# Editing a nanobody against 5-carboxymethyl-2-hydroxymuconate isomerase

The target was 5-carboxymethyl-2-hydroxymuconate isomerase from Brevundimonas, and the site was a largely helical patch of its surface.

Target sequence: MPQITLEHSPHFDGTDWRALALEIHQLCVDVVGATTQACKTRIVRCDDLIIADGDPAQAMVHCDLRILTGRTQEQKTALGEAVQAALLAGVKPYDGPAQISVEIGALDKDNYRKVTLGG

Starting nanobody: EVQLLESGGGEVQPGGSLRLSCAASGFIVSSNMMSWYRQAPGKQREWVSTIIRAGLPRYAESVKGRFTISRDNAKNTLYLQMSSLRAEDTAVYYCAALVDIGGFNDKLLYWGQGTLVTVKP

Computed backbone of the complex, before any changes:
Amino acid sequence: MPQITLEHSPHFDGTDWRALALEIHQLCVDVVGATTQACKTRIVRCDDLIIADGDPAQAMVHCDLRILTGRTQEQKTALGEAVQAALLAGVKPYDGPAQISVEIGALDKDNYRKVTLGG
Amino acid sequence: EVQLLESGGGEVQPGGSLRLSCAASGFIVSSNMMSWYRQAPGKQREWVSTIIRAGLPRYAESVKGRFTISRDNAKNTLYLQMSSLRAEDTAVYYCAALVDIGGFNDKLLYWGQGTLVTVKP
């Protein structure tokens, strides 16, 4: 049940975020055996963002990707690297300073709840 | 010191093939994410292909089925095998590496100087 959040600075507004999110969904399928139906991505543009020394030229993208417990560390490492590669390749080119980060976290299967409506 | 040196560029007829090389020093190619980018005159730099540490290759849609990224651990070298070349593939091709500094997965992006590929009209 991948829960994915992509937070980005305004420097990346021209990025095709829909296409990039769908690519990340496919990586979840290919690398950790998720289903496409289970992947959910939210895109958050950060209007008020302070990075390092506060120079407004500083840009960022951060992906928080949470998956149910039970995957191996090797699978999570491969997914994190694949997602970072996809972000680096897929965001709008920017020549200024930028930080692109990904964290693979856990959804505790015993505490996660979901229902599907409208089938 | 991290260095990337591209080679293998040149002139080729449409439909032809070239193999680009990127010799790396200061890090191990198979232990890091490696990419190819290209830049045509007057255009923004464009992602071409990436291979991650685990060996998973990814390609831009414009080159899928025509280009193959690979690496040779003994030579510490990244390759781009290009086939079925078209006029729109004319560009300076850059090798890029995402190298971990300090061991905290805090990586820097390094660029080579580029190699020119010209596909004649």

On the target, A78, A82, A85, A86 and A89 formed a low, nonpolar surface alongside L27 and L88. E23 and E81 supplied negative charge, Q84 a polar amide, and P93 lay in a loop. All structures and binding effects described here were predicted by computation, with no experiment behind them.

Each variant was compared with the working design, the best up to that point. Edited positions always belong to the nanobody, and numbering is sequential along each chain rather than by an antibody scheme.

## The CDR2 arginines and the neighboring loops

The first variant combined R to Y at position 58, in CDR2, with L to D at position 109, in CDR3. R58 had formed a salt bridge with target E23 and rested on target L27, while L109 had leaned on target L88. The pair underperformed badly in silico and was dropped. No reliable binding pose emerged. Losing a charge pair or putting a carboxylate beside a leucine could each have been responsible.

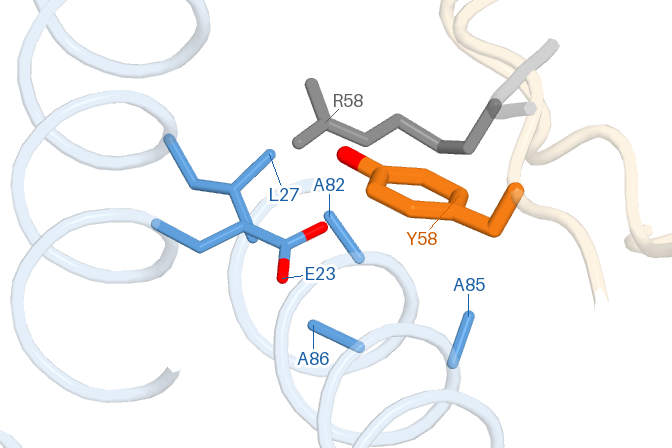
R to Y at position 58 near target E23 and L27, with the old side chain gray, the new one orange and target residues blue. The close-ups each come from a single predicted structure, whose polar contacts are dashed; only those that persist from model to model count as bonds in the text.

Next came R to K at position 53, where the CDR2 arginine had lain against target E81 and paired with its charge. Predicted affinity was essentially unchanged, so R53 stayed. Lysine only grazed E81, but keeping a positive charge nearby may have been enough.

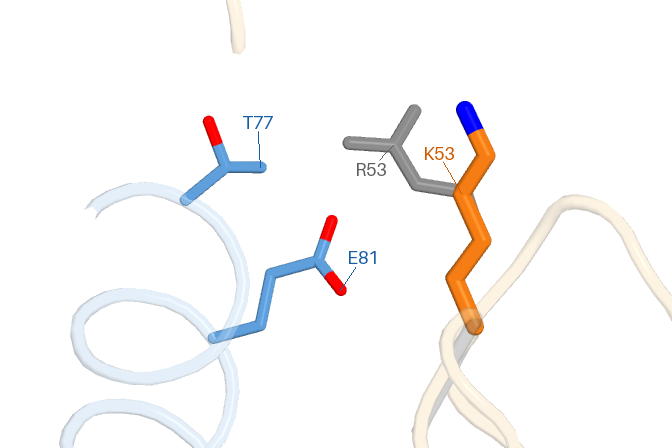
R to K at position 53, with target T77 and E81.

I to T at position 28 altered a CDR1 residue with no lasting target contact. The variant performed on a par with the working design in silico and was set aside. Threonine made no lasting contact either, which probably explained the indifference.

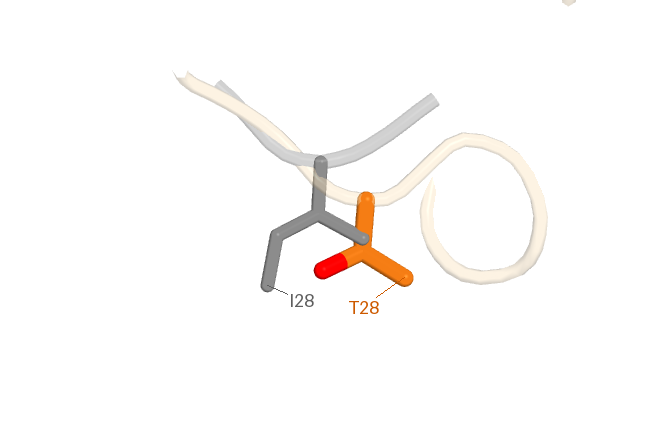
I to T at position 28, with no target residue near enough to draw.

## CDR3 and its surroundings

K to H at position 107 replaced a CDR3 lysine that had brushed target E81 and Q84. This variant outperformed the working design in silico and took its place. Histidine only skimmed Q84, but contacts appeared elsewhere: binder Q44 met target P93, binder T50 met target A85, and binder R53 gained a backbone hydrogen bond to target E81. The benefit may therefore have come from a shift in how the nanobody sat.

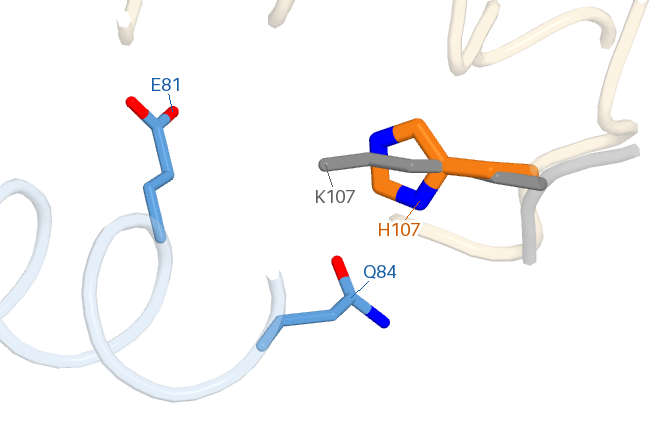
K to H at position 107, with target E81 and Q84.

N to T at position 32, in CDR1, was paired with L to A at position 98, in CDR3. N32 had no regular partner, whereas L98 had rested against target Q84 and L88. Expected affinity stayed about level, and neither edit was kept. Neither new residue held a target contact, suggesting that the leucine's packing was dispensable.

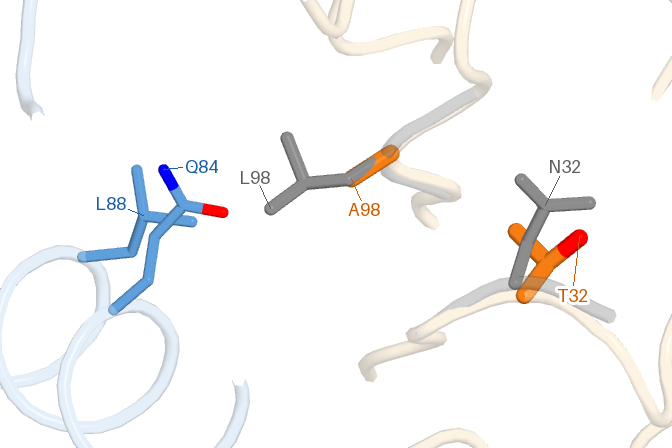
L to A at position 98 and N to T at position 32, with target Q84 and L88.

L to R at position 108 put a charge on a CDR3 position that had not engaged the target. In silico it made little difference, and leucine remained. Arginine also found no steady partner, so its charge probably had little to act on.

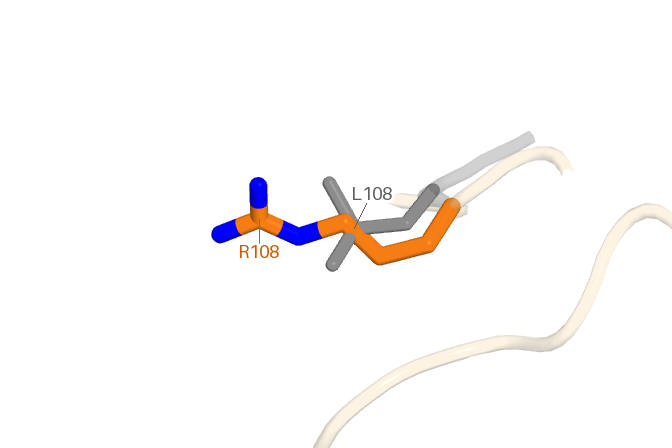
L to R at position 108, with no target residue within drawing range.

## The contact with target E23

R to Y at position 58 was then tried alone, removing the arginine that bridged to target E23. The edit was expected to reduce affinity and was discarded. Tyrosine settled against target L27 and A82, but this packing apparently did not repay the lost salt bridge.

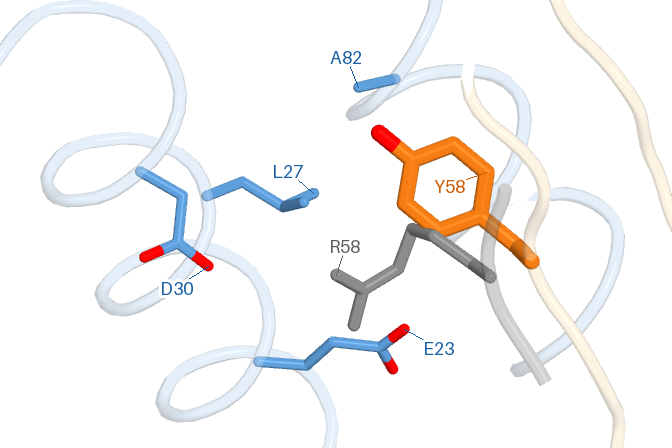
R to Y at position 58, with target E23, L27, D30 and A82.

R to K at position 58 exchanged the same partner of target E23 for another cation. The variant underperformed in silico, leaving R58 in place. Lysine still formed the salt bridge, so charge alone did not account for the preference. Both substitutions were consistent with a need for arginine's reach and its broad, hydrogen-bonding guanidinium group.

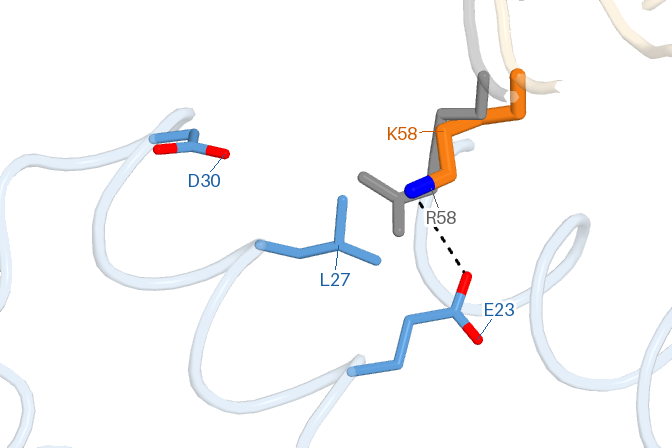
R to K at position 58, with target E23, L27 and D30.

## Position 33 and the surrounding loops

M to W at position 33 enlarged a CDR1 residue that had sat against target A85. This was expected to reduce affinity sharply, and methionine was retained. The variant could not be placed on the target with confidence. In this setting, a rigid indole may not have fitted where flexible methionine did.

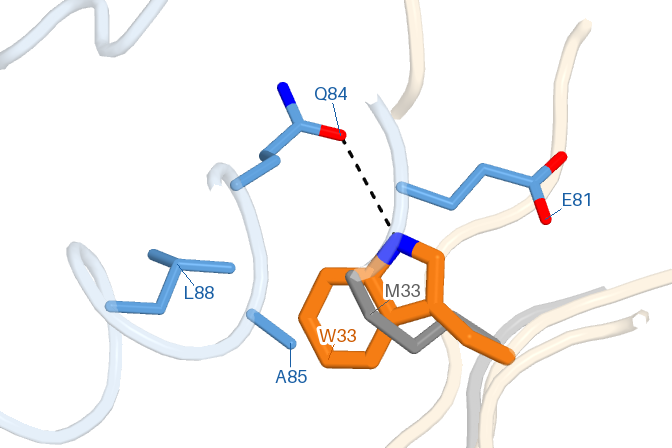
M to W at position 33, with target E81, Q84, A85 and L88.

S to K at position 31, in CDR1, came together with P to I at position 57, in CDR2. Neither original residue had touched the target consistently. The pair outperformed the working design in silico and was carried forward. The new residues made no steady contacts either, and binder T50 lost its contact with target A85, so the contacts did not explain the gain.

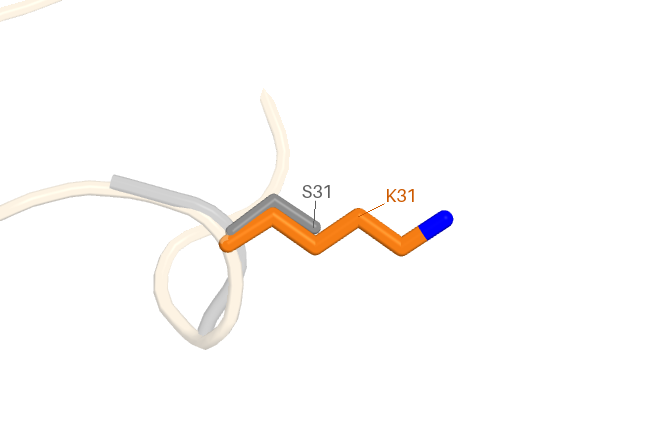
S to K at position 31, with no target residue close enough to show.

The following variant joined L to A at position 98 with D to E at position 100, both in CDR3. L98 had touched target Q84, while D100 had no stable partner. Together the edits were expected to enhance affinity, and both were adopted. Neither new side chain engaged the target, but binder M33 now reached target L88, and framework Y37 hydrogen-bonded to that leucine's backbone. A smaller residue at 98 may have allowed a closer approach, although alanine had brought no gain in its earlier pairing and neither edit could be credited alone.

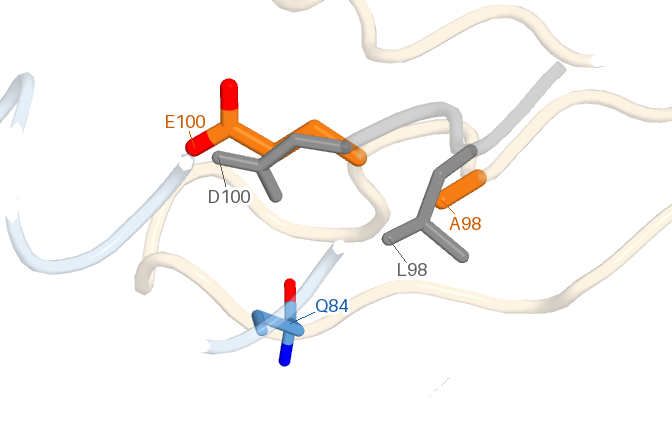
L to A at position 98 and D to E at position 100, with target Q84.

M to W at position 33 was tried again, with the methionine now lying against target A85 and L88. This time the variant outperformed in silico and became the working design. Tryptophan spread across target E81, Q84, A85 and L88 and hydrogen-bonded to Q84. Binder Y37 packed against target L88 and A89, and its hydrogen bond moved to the backbone of A89.

An indole suits such a surface, since its broad face can cover an alanine while its NH serves a polar neighbor. Alanine at 98 may have made room for it, though positions 31, 57 and 100 had also changed since the earlier attempt. The value of this edit depended on the sequence around it.

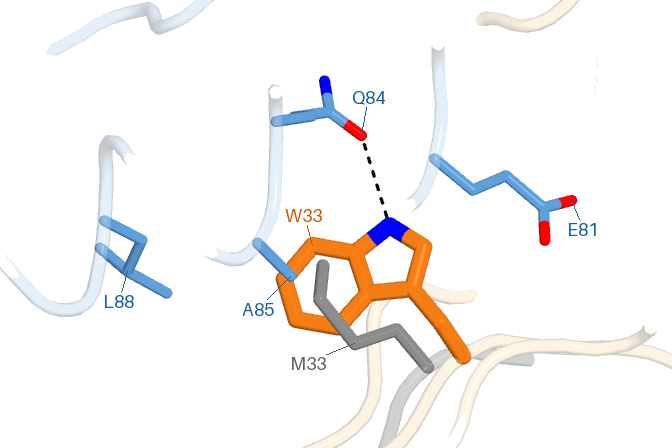
M to W at position 33 in the later background, with target E81, Q84, A85 and L88.

## Along the helix from target A78 to A89

A to S at position 54 added a hydroxyl to a CDR2 residue in glancing contact with target A78. Predicted affinity hardly moved, and alanine stayed. Serine touched A78 just as lightly, and its hydroxyl seemed to find no use.

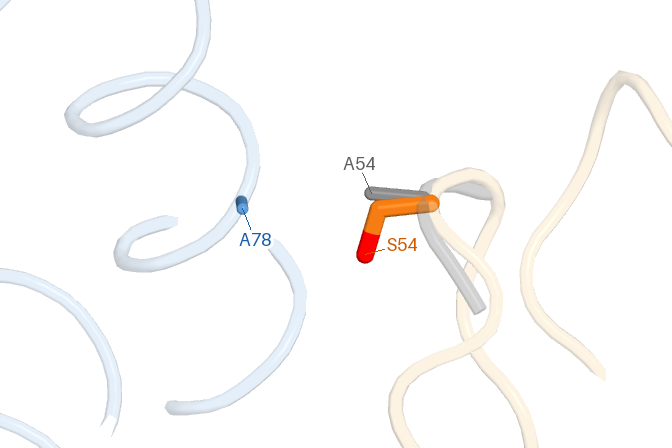
A to S at position 54, with target A78.

R to L at position 53 replaced the arginine that had held target E81 through packing, a backbone hydrogen bond and a salt bridge. The variant underperformed by a wide margin in silico and was rejected. Leucine preserved the packing and hydrogen bond but not the salt bridge, and binder Y37 lost its packing with target L88. Since lysine had been tolerated earlier, positive charge was probably what mattered here.

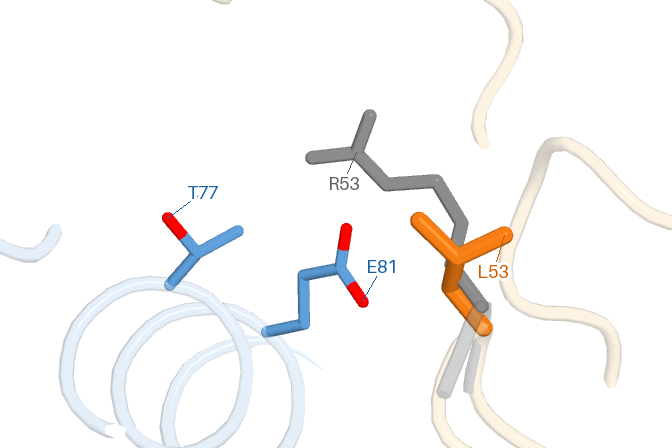
R to L at position 53, with target T77 and E81.

W to M at position 33 was combined with F to N at position 104, in CDR3. W33 had covered target E81, Q84, A85 and L88, whereas F104 had no persistent contact. The combination was expected to reduce affinity and was not kept. Methionine reached only A85 and L88, the hydrogen bond to Q84 disappeared, and N104 found no partner. Binder Y37 lost its packing and returned its hydrogen bond to the target L88 backbone. This reversal pointed toward the missing tryptophan, though a cost at 104 could not be excluded.

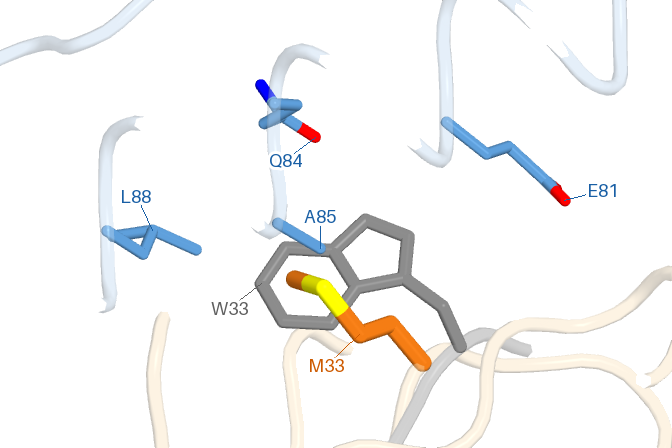
W to M at position 33, with target E81, Q84, A85 and L88.

I to K at position 52 changed a CDR2 isoleucine nestled against target A78, E81 and A82. In silico the variant underperformed severely, so I52 remained. No dependable pose was found. Burying a charge against the alanines probably cost more than the nearby glutamate could return.

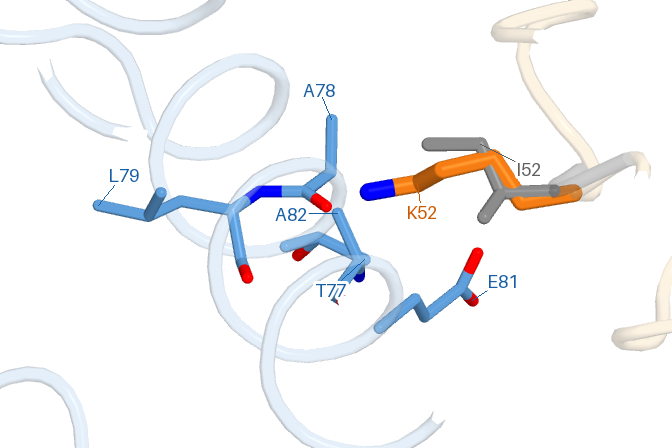
I to K at position 52, laid onto the earlier design's pose, with target A78, E81 and A82.

## The whole interface

The best design overall carried S to K at position 31, M to W at position 33, P to I at position 57, L to A at position 98, D to E at position 100 and K to H at position 107. It far outperformed the starting nanobody in silico, and its interface was predicted with confidence.

Final nanobody: EVQLLESGGGEVQPGGSLRLSCAASGFIVSKNWMSWYRQAPGKQREWVSTIIRAGLIRYAESVKGRFTISRDNAKNTLYLQMSSLRAEDTAVYYCAAAVEIGGFNDHLLYWGQGTLVTVKP

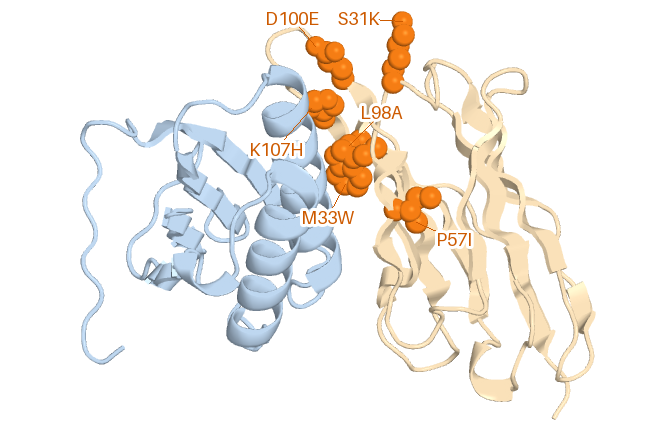
The final complex, with the target pale blue, the binder pale orange and side chains that differ from the start as orange spheres.

The predictions favored a binder that covered the target's alanine-rich helix with hydrophobic side chains: I52 over target A78 and A82, and W33 over target A85 and L88 with a hydrogen bond to Q84. Binder Y37, W47 and L109 extended this cover around target L88 and A89, and binder Q44 met target P93, though none of these was edited alone. The target's glutamates called for positive partners, with arginine or possibly lysine at 53 for E81, and specifically arginine at 58 for E23.

The predictions argued against a charge at 52, a neutral residue at 53 and replacing R58. They favored tryptophan at 33 only after the surrounding loops had changed, perhaps because it needed a small neighbor at 98.